Fitting a nanobody to a mixed polar and hydrophobic surface

A binder facing greasy side chains mixed in with charged ones has a chemical problem to solve. It must cover the hydrocarbon while leaving each polar group either a partner or access to water. The site on this DUF4174 domain-containing protein from Algoriphagus posed that problem, with leucine, valine and phenylalanine lying among carboxylates, amides and a lysine.

Target sequence: MVVLSSNPSLSLEDFRWKNRLLVIFGEEAIDKNLLETQLDEIQERKLIIMRFQNEELVFSTDTLDINVESFLKLKSRNPRADWVLIGLDGGVKSSGKSRDLDLLKTFKRIDSMPMRQSEMRKDRENS

Starting nanobody: EVQLVESGGGLVQPGGSLRLSCAASGFTFSRTLMSWVRQAPGKGLEWVATISQRSKNTDYVDSVKGRFTISRDNAKKSLYLQMNSLRAEDTAVYYCAKGALPSSPSEYRGQGTLVTVSS

Predicted starting complex, target first:
């Protein structure tokens, strides 16, 4: 059946070339108050932060409908990681344990990526 | 188009109970995090509770823990908030919201239902 739904669920691959993803599988290590105050910085970097627990999405900085299966497969491919950072190309750029997860360090990691540096040059030219 | 319609608000005495309902359409409800947020008079939006897509995970702001229960019925595309032991400080417009953050775009909240708890 061709699905012509107004609300297609999004798999991991659907974010390629659109968003960077911070996908969290372990215990929450990011303060929700900090997330709320940093939403502009998160959006500037095209970042979506998601947490999964008990095979469910339990937190996201975006309201998109998510197909959980592709993210569970991501977890199975990264069994020792409590989180993974995925770049625009869909590749895992870093990963770690809950105790090492830090939003500002995540921003610094993203800002070191060539595609992010190109975005920042383009934004300066347009401002 | 996301549509969320809240109902069940009203005037209630302290210590009383209310059950809020939210009818959802325009998105795949069963795959979506859902929340209740509220806005007290003259205040900003406050997150109240969130429920995961299959109800395996719930979370509440500390001030309502033990008194409020979030639930959902995916077959009816409906979200609920059972509010017990109501207090004057629970007076607010309550919104059904798609997502987990109170600052979500307003198109992902309904028009709200007023709960007034008179002391």
């Amino acid at each position: 059946m061709v699905v012509l739904s107004s609300n297609p669920s999004l798999s991991l691959e659907d974010f390629r070339w659109k968003n960077r993803l911070l996908v969290i599988f372990g215990e929450e290590a990011i303060d929700k108050n900090l997330l709320e105050t940093q939403l502009d910085e998160i959006q500037e970097r095209k970042l979506i932060i998601m947490r999964f627990q008990n095979e469910e999405l339990v937190f996201s900085t975006d309201t998109l409908d998510i197909n959980v299966e592709s993210f569970l497969k991501l977890k199975s491919r990264n069994p020792r990681a409590d989180w993974v950072l995925i770049g625009l190309d869909g590749g895992v750029k870093s990963s770690g344990k809950s105790r090492d997860l830090d939003l500002l360090k995540t921003f610094k990691r993203i800002d070191s990526m060539p595609m992010r540096q190109s975005e920042m040059r383009k934004d300066r030219e347009n401002s | 188009e996301v549509q969320l319609v809240e109902s069940g608000g009203g005037l209630v005495q302290p210590g009383g109970s209310l059950r809020l309902s939210c009818a959802a359409s325009g998105f795949t409800f069963s795959r979506t995090l859902m929340s209740w947020v509220r806005q007290a008079p003259g205040k900003g939006l406050e997150w109240v509770a969130t429920i995961s897509q299959r109800s395996k995970n719930t979370d509440y702001v500390d001030s309502v823990k033990g008194r409020f229960t979030i639930s959902r019925d995916n077959a009816k595309k409906s979200l609920y908030l059972q509010m017990n032991s109501l207090r004057a400080e629970d007076t607010a417009v309550y919104y059904c919201a798609k997502g987990a953050l109170p600052s979500s775009p307003s198109e992902y909240r309904g028009q709200g239902t007023l709960v007034t708890v008179s002391s």

Residues are numbered sequentially along each chain, not by an antibody scheme. Every structure and every change in binding described here was predicted by computation, and none was measured.

All three binding loops of the starting nanobody met the target. CDR1 reached the target's N7 and D65 and the strand carrying L57, V58 and F59. CDR2 gathered around target E56, while CDR3 stretched from the target's helical E36 and L39 across F59 to T63. Each candidate was built from, and compared with, the best design so far, called the reference.

1. For the variant with S to A at position 103 in CDR3, predicted binding persisted about unchanged. The serine had hydrogen-bonded to target E36 through both side chain and backbone, whereas alanine only grazed E36 and L39. Those bonds may have offered little net gain, as often happens when water can serve equally well. The starting design remained the reference.

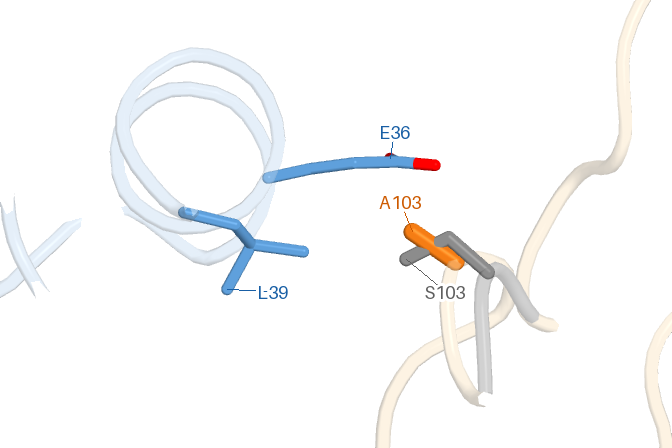
S to A at position 103 beside target E36 and L39, with the old side chain in gray, the new one in orange and target residues in blue. These views use one predicted model apiece and draw its polar contacts as dashes; the discussion ignores those that don't recur across predictions.

2. With A to S at position 100 in CDR3, recognition of the target was expected to improve. Alanine had rested against target F59. Serine kept that contact and added a hydrogen bond to the backbone of target S60, suggesting that alanine had left some of this spot unused. The candidate became the reference.

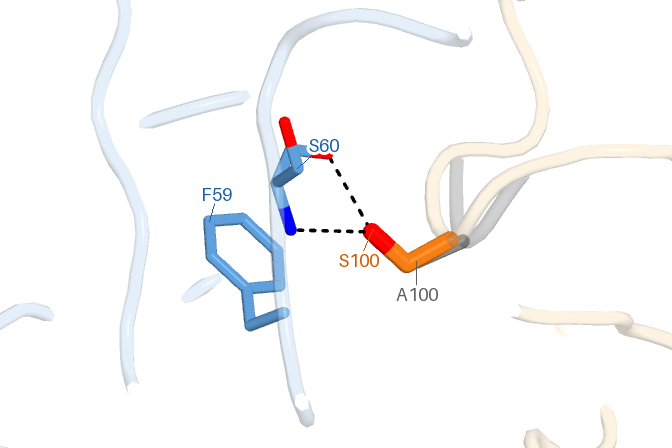
A to S at position 100, with target F59 and S60.

3. After R to N at position 31 in CDR1 and Q to A at position 53 in CDR2, computed affinity increased. The arginine had only brushed target N7 and S9, and asparagine found no consistent partner. The glutamine had lightly touched target E56 and V68, and alanine kept just the faint contact with E56. Binder S103 also lost its backbone hydrogen bond to target E36. These contacts did not explain the gain, and neither edit could be credited alone. Both were carried forward.

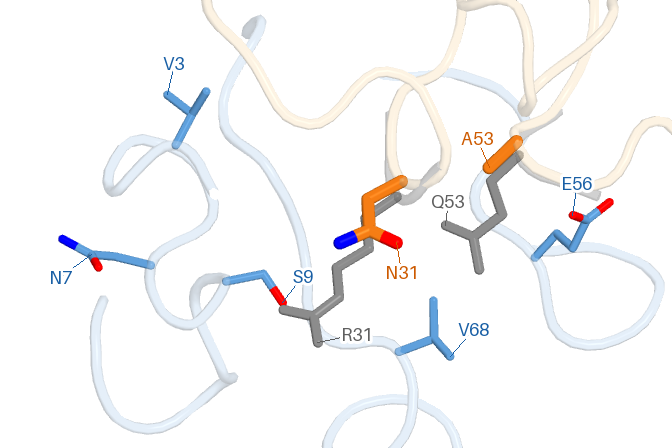
R to N at position 31 and Q to A at position 53, with target V3, N7, S9, E56 and V68.

4. For the candidate with T to S at position 32 in CDR1, modelled binding improved. Both residues hydrogen-bonded to target D65, whose carboxylate is a natural acceptor for a hydroxyl. Removing threonine's methyl group may have let the loop settle more comfortably, though the unchanged contact did not establish a cause. Serine joined the reference.

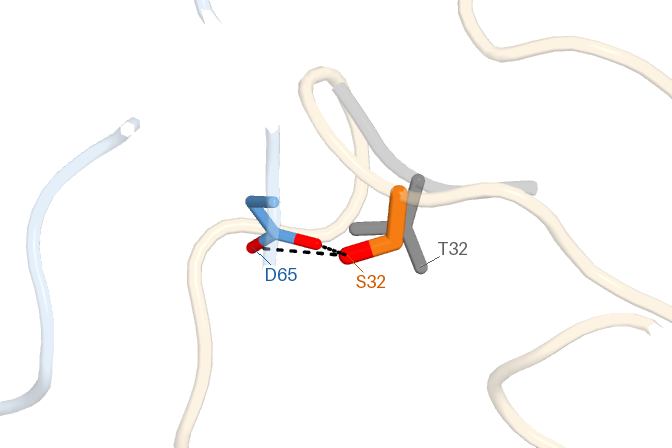
T to S at position 32, with target D65.

5. When A to Y at position 53 in CDR2 was combined with S to R at position 100 in CDR3, recognition was predicted to deteriorate sharply. Alanine had sat at the fringe of target E56, and serine had engaged target F59 and S60. The new complex could not be modelled with confidence, so neither replacement had contacts worth interpreting. Both edits added considerable bulk, and arginine brought positive charge toward target K32, but either edit or both could have been responsible. Neither was kept.

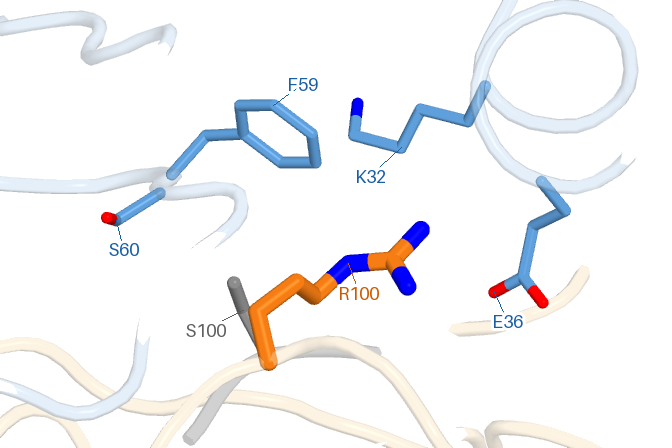
S to R at position 100, with target K32, E36, F59 and S60.

6. Following N to R at position 31, predicted affinity stayed about level. In the current reference, this CDR1 asparagine hydrogen-bonded to target S9 and lay against D65, contacts it had lacked when first introduced. The restored arginine merely skimmed target P8, S9 and D65. The asparagine's closer contacts therefore seemed to contribute little, and the reference stood.

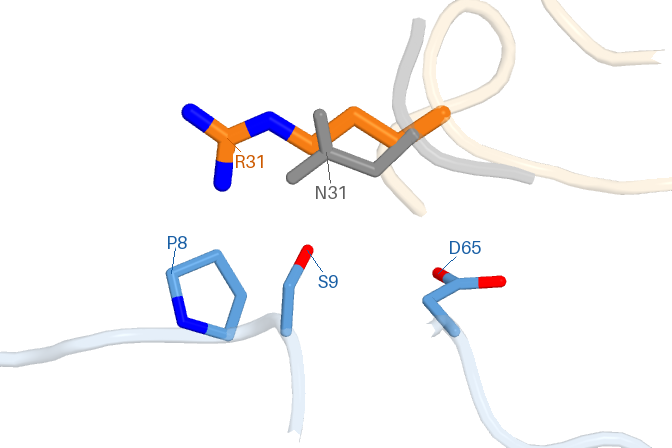
N to R at position 31, with target P8, S9 and D65.

7. For the variant with N to H at position 31, computed binding was essentially unchanged. Histidine gave up the hydrogen bond to target S9 and the packing against D65, touching each only lightly. With an amide, a guanidinium and an imidazole all faring alike, this position appeared tolerant of quite different polar groups. Asparagine stayed.

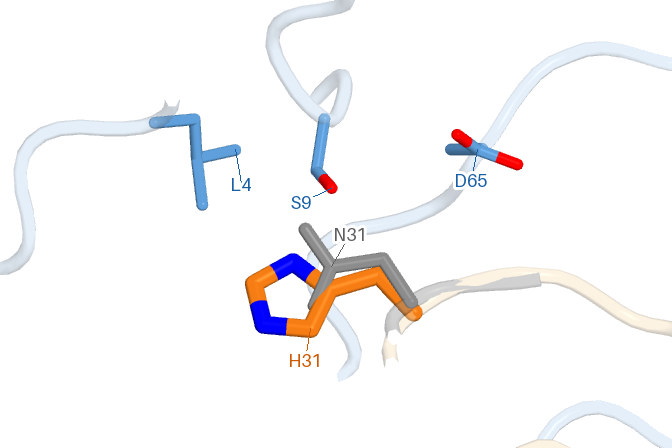
N to H at position 31, with target L4, S9 and D65.

8. With S to M at position 100, recognition was expected to continue much as before. Methionine lost serine's hydrogen bond to the target S60 backbone but packed against target K32 as well as F59. A lysine has a hydrocarbon stem beneath its charge, so it can join an aromatic ring in accommodating a nonpolar neighbor. The extra packing may have roughly repaid the lost bond. The reference kept serine.

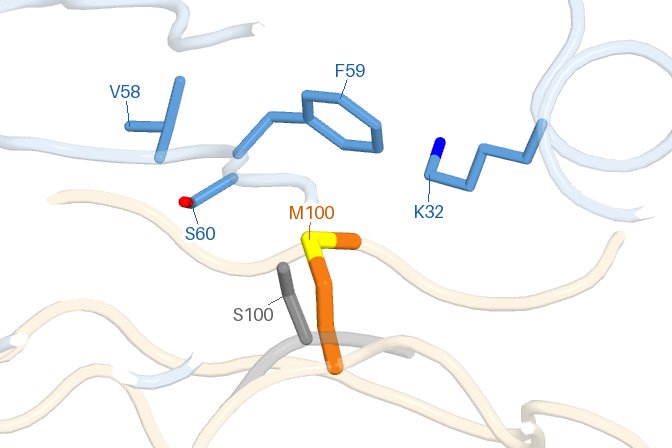
S to M at position 100, with target K32, V58, F59 and S60.

9. After L to Y at position 33 in CDR1, modelled affinity fell steeply. Leucine had covered L57, V58 and F59 on the target strand. Tyrosine still met L57 and F59, and it reached S60 and hydrogen-bonded to its backbone, but it lost V58. The likely reading was that this hydrophobic stretch suited leucine's shape far better than a longer, rigid ring, and that a new hydrogen bond could not make up the difference. The edit was dropped.

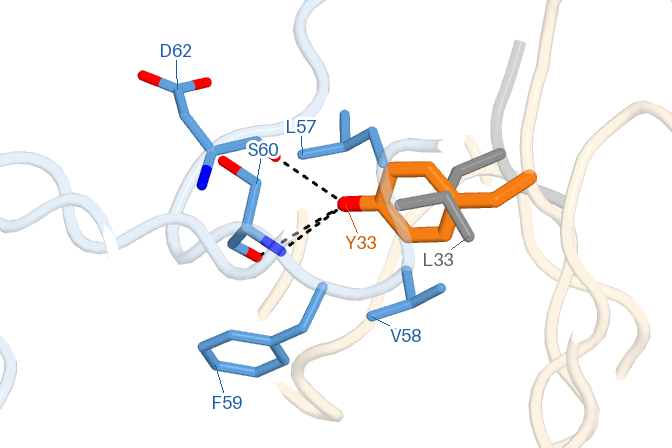
L to Y at position 33, with target L57, V58, F59, S60 and D62.

10. For the candidate with S to V at position 103, predicted binding held roughly steady. Serine's hydrogen bond to target E36 gave way to valine's packing against target L39. This helical part of the site offered both a polar and a nonpolar partner, and neither seemed to matter much, given that alanine had also been tolerated. The reference was unchanged.

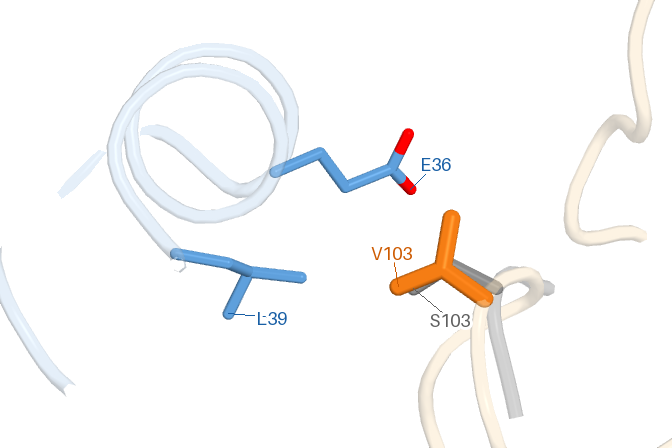
S to V at position 103, with target E36 and L39.

11. With S to V at position 100, recognition was predicted to improve. Valine surrendered the hydrogen bond to target S60, kept the contact with F59 and added one with K32. Nearby, binder P102 stopped packing against target E36. Methionine had reached the same partners without a gain, so hydrophobicity alone was an incomplete explanation. Short, branched valine may have fitted more snugly, with less flexibility to lose on binding. This candidate became the reference.

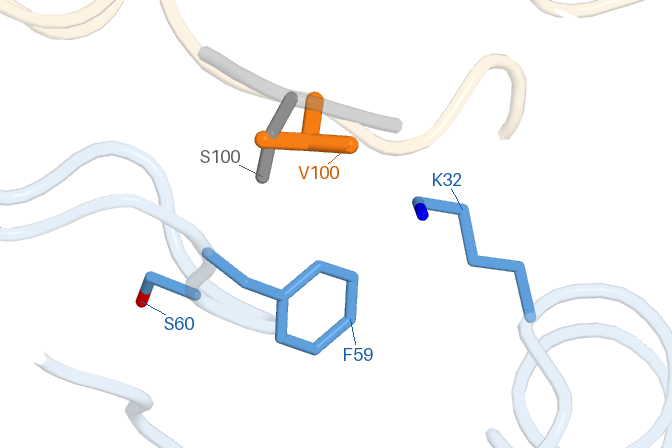
S to V at position 100, with target K32, F59 and S60.

12. Following N to V at position 57 in CDR2 and Y to L at position 108 in CDR3, computed affinity stayed about where it was. The asparagine had hydrogen-bonded to target N54, E56 and the backbone of Q53. Valine lost those bonds, preserved the packing against target Q53 and V58, and extended it to N54. Leucine took over tyrosine's contact with target T63, and the backbone of binder A53 gained a hydrogen bond to target E56. Gains and losses may have cancelled, though the edits' separate effects were unknown. Neither was retained.

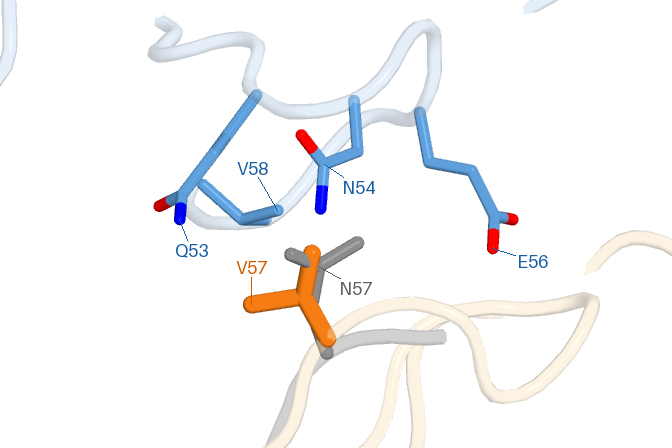
N to V at position 57, with target Q53, N54, E56 and V58.

13. For the variant with K to H at position 56 in CDR2, modelled binding remained much the same. Both residues leaned against target E56 and hydrogen-bonded to it through their backbone. The lysine had formed no salt bridge there, which may explain why its charge was dispensable. The reference kept lysine.

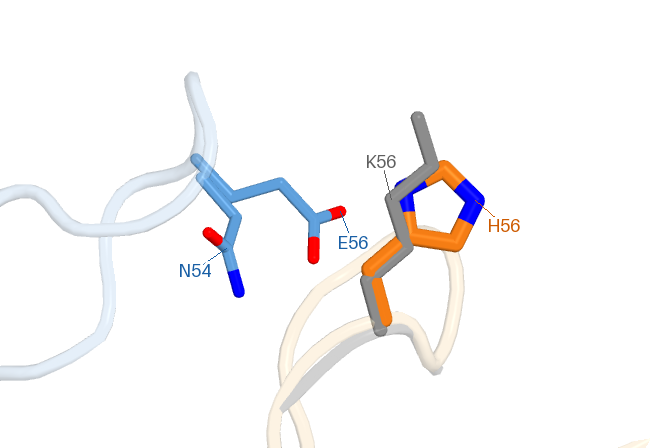
K to H at position 56, with target N54 and E56.

14. When S to N at position 104 and Y to E at position 108 were made together in CDR3, recognition was expected to deteriorate. The serine had scarcely reached target T63, while asparagine hydrogen-bonded to the backbone of target T61. Binder P102 also regained its packing against target E36. Glutamate, however, lost tyrosine's contact with T63 and found no lasting substitute. That loss, or placing a carboxylate near an acidic target loop, could have accounted for the decline, but neither edit was tested alone. Both were discarded.

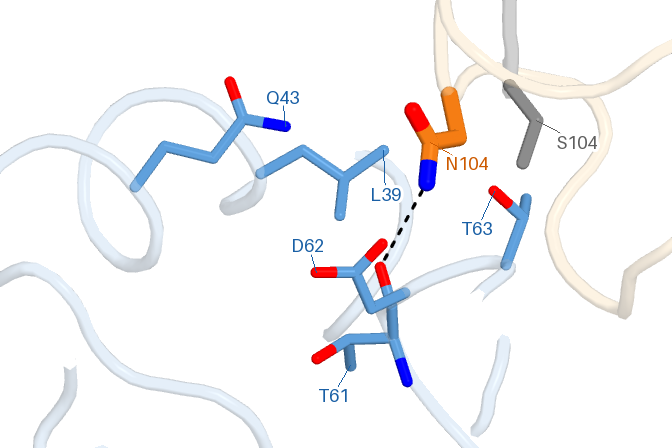
S to N at position 104, with target L39, Q43, T61, D62 and T63.

15. After R to G at position 54 in CDR2 and S to I at position 103 in CDR3, predicted affinity decreased. Glycine preserved arginine's backbone hydrogen bond to target E56. Isoleucine traded the hydrogen bond to target E36 for packing against L39, as valine had done without penalty. The contacts thus left the decline unexplained. Glycine may have loosened CDR2, or isoleucine may have been too bulky. The reference stayed as it was.

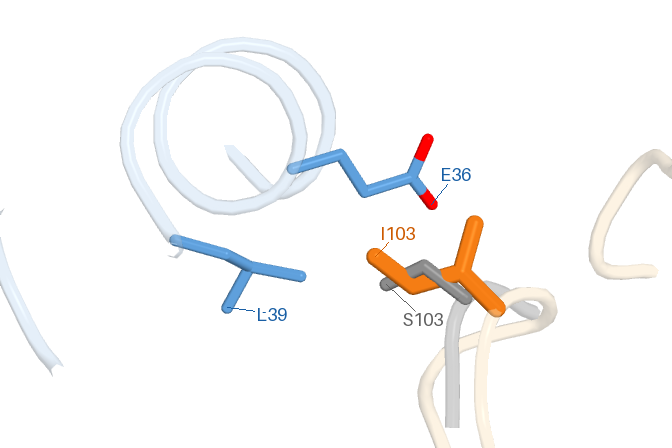
S to I at position 103, with target E36 and L39.

The best design overall was candidate 11, whose predicted binding was far better than the start's and whose interface was modelled with confidence. Relative to the start, it carried R to N at position 31, T to S at position 32, Q to A at position 53 and A to V at position 100.

Final nanobody: EVQLVESGGGLVQPGGSLRLSCAASGFTFSNSLMSWVRQAPGKGLEWVATISARSKNTDYVDSVKGRFTISRDNAKKSLYLQMNSLRAEDTAVYYCAKGVLPSSPSEYRGQGTLVTVSS

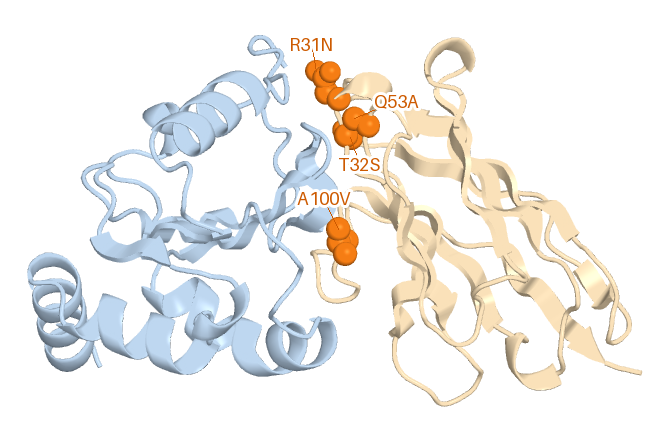
The whole final complex, with the target in pale blue, the binder in pale orange and the side chains that differ from the start as orange spheres.

Against this target, the predictions favored compact aliphatic side chains at the center of the interface: leucine at binder position 33 over target L57, V58 and F59, and valine at position 100 against target K32 and F59. Binder L101, never varied, extended that packing to target E36, L39 and T61.

Around this center, the favored design supplied polar partners. Serine was preferred to threonine at position 32, facing target D65. Binder S52, N57 and the CDR2 backbone hydrogen-bonded to target E56, with a small alanine at position 53. Binder K98 and D59, also never varied, formed salt bridges with target D65 and K32 respectively. Positions 31, 56 and 103 tolerated every single edit tried, and position 108 appeared to suit an uncharged side chain able to rest against target T63.

The predictions argued most directly against tyrosine at position 33. On the less certain evidence of paired edits, they also disfavored bulky residues at 53 and 100 together, asparagine at 104 with glutamate at 108, and glycine at 54 with isoleucine at 103. Overall, they favored a close nonpolar fit around target F59 over an extra hydrogen bond beside it.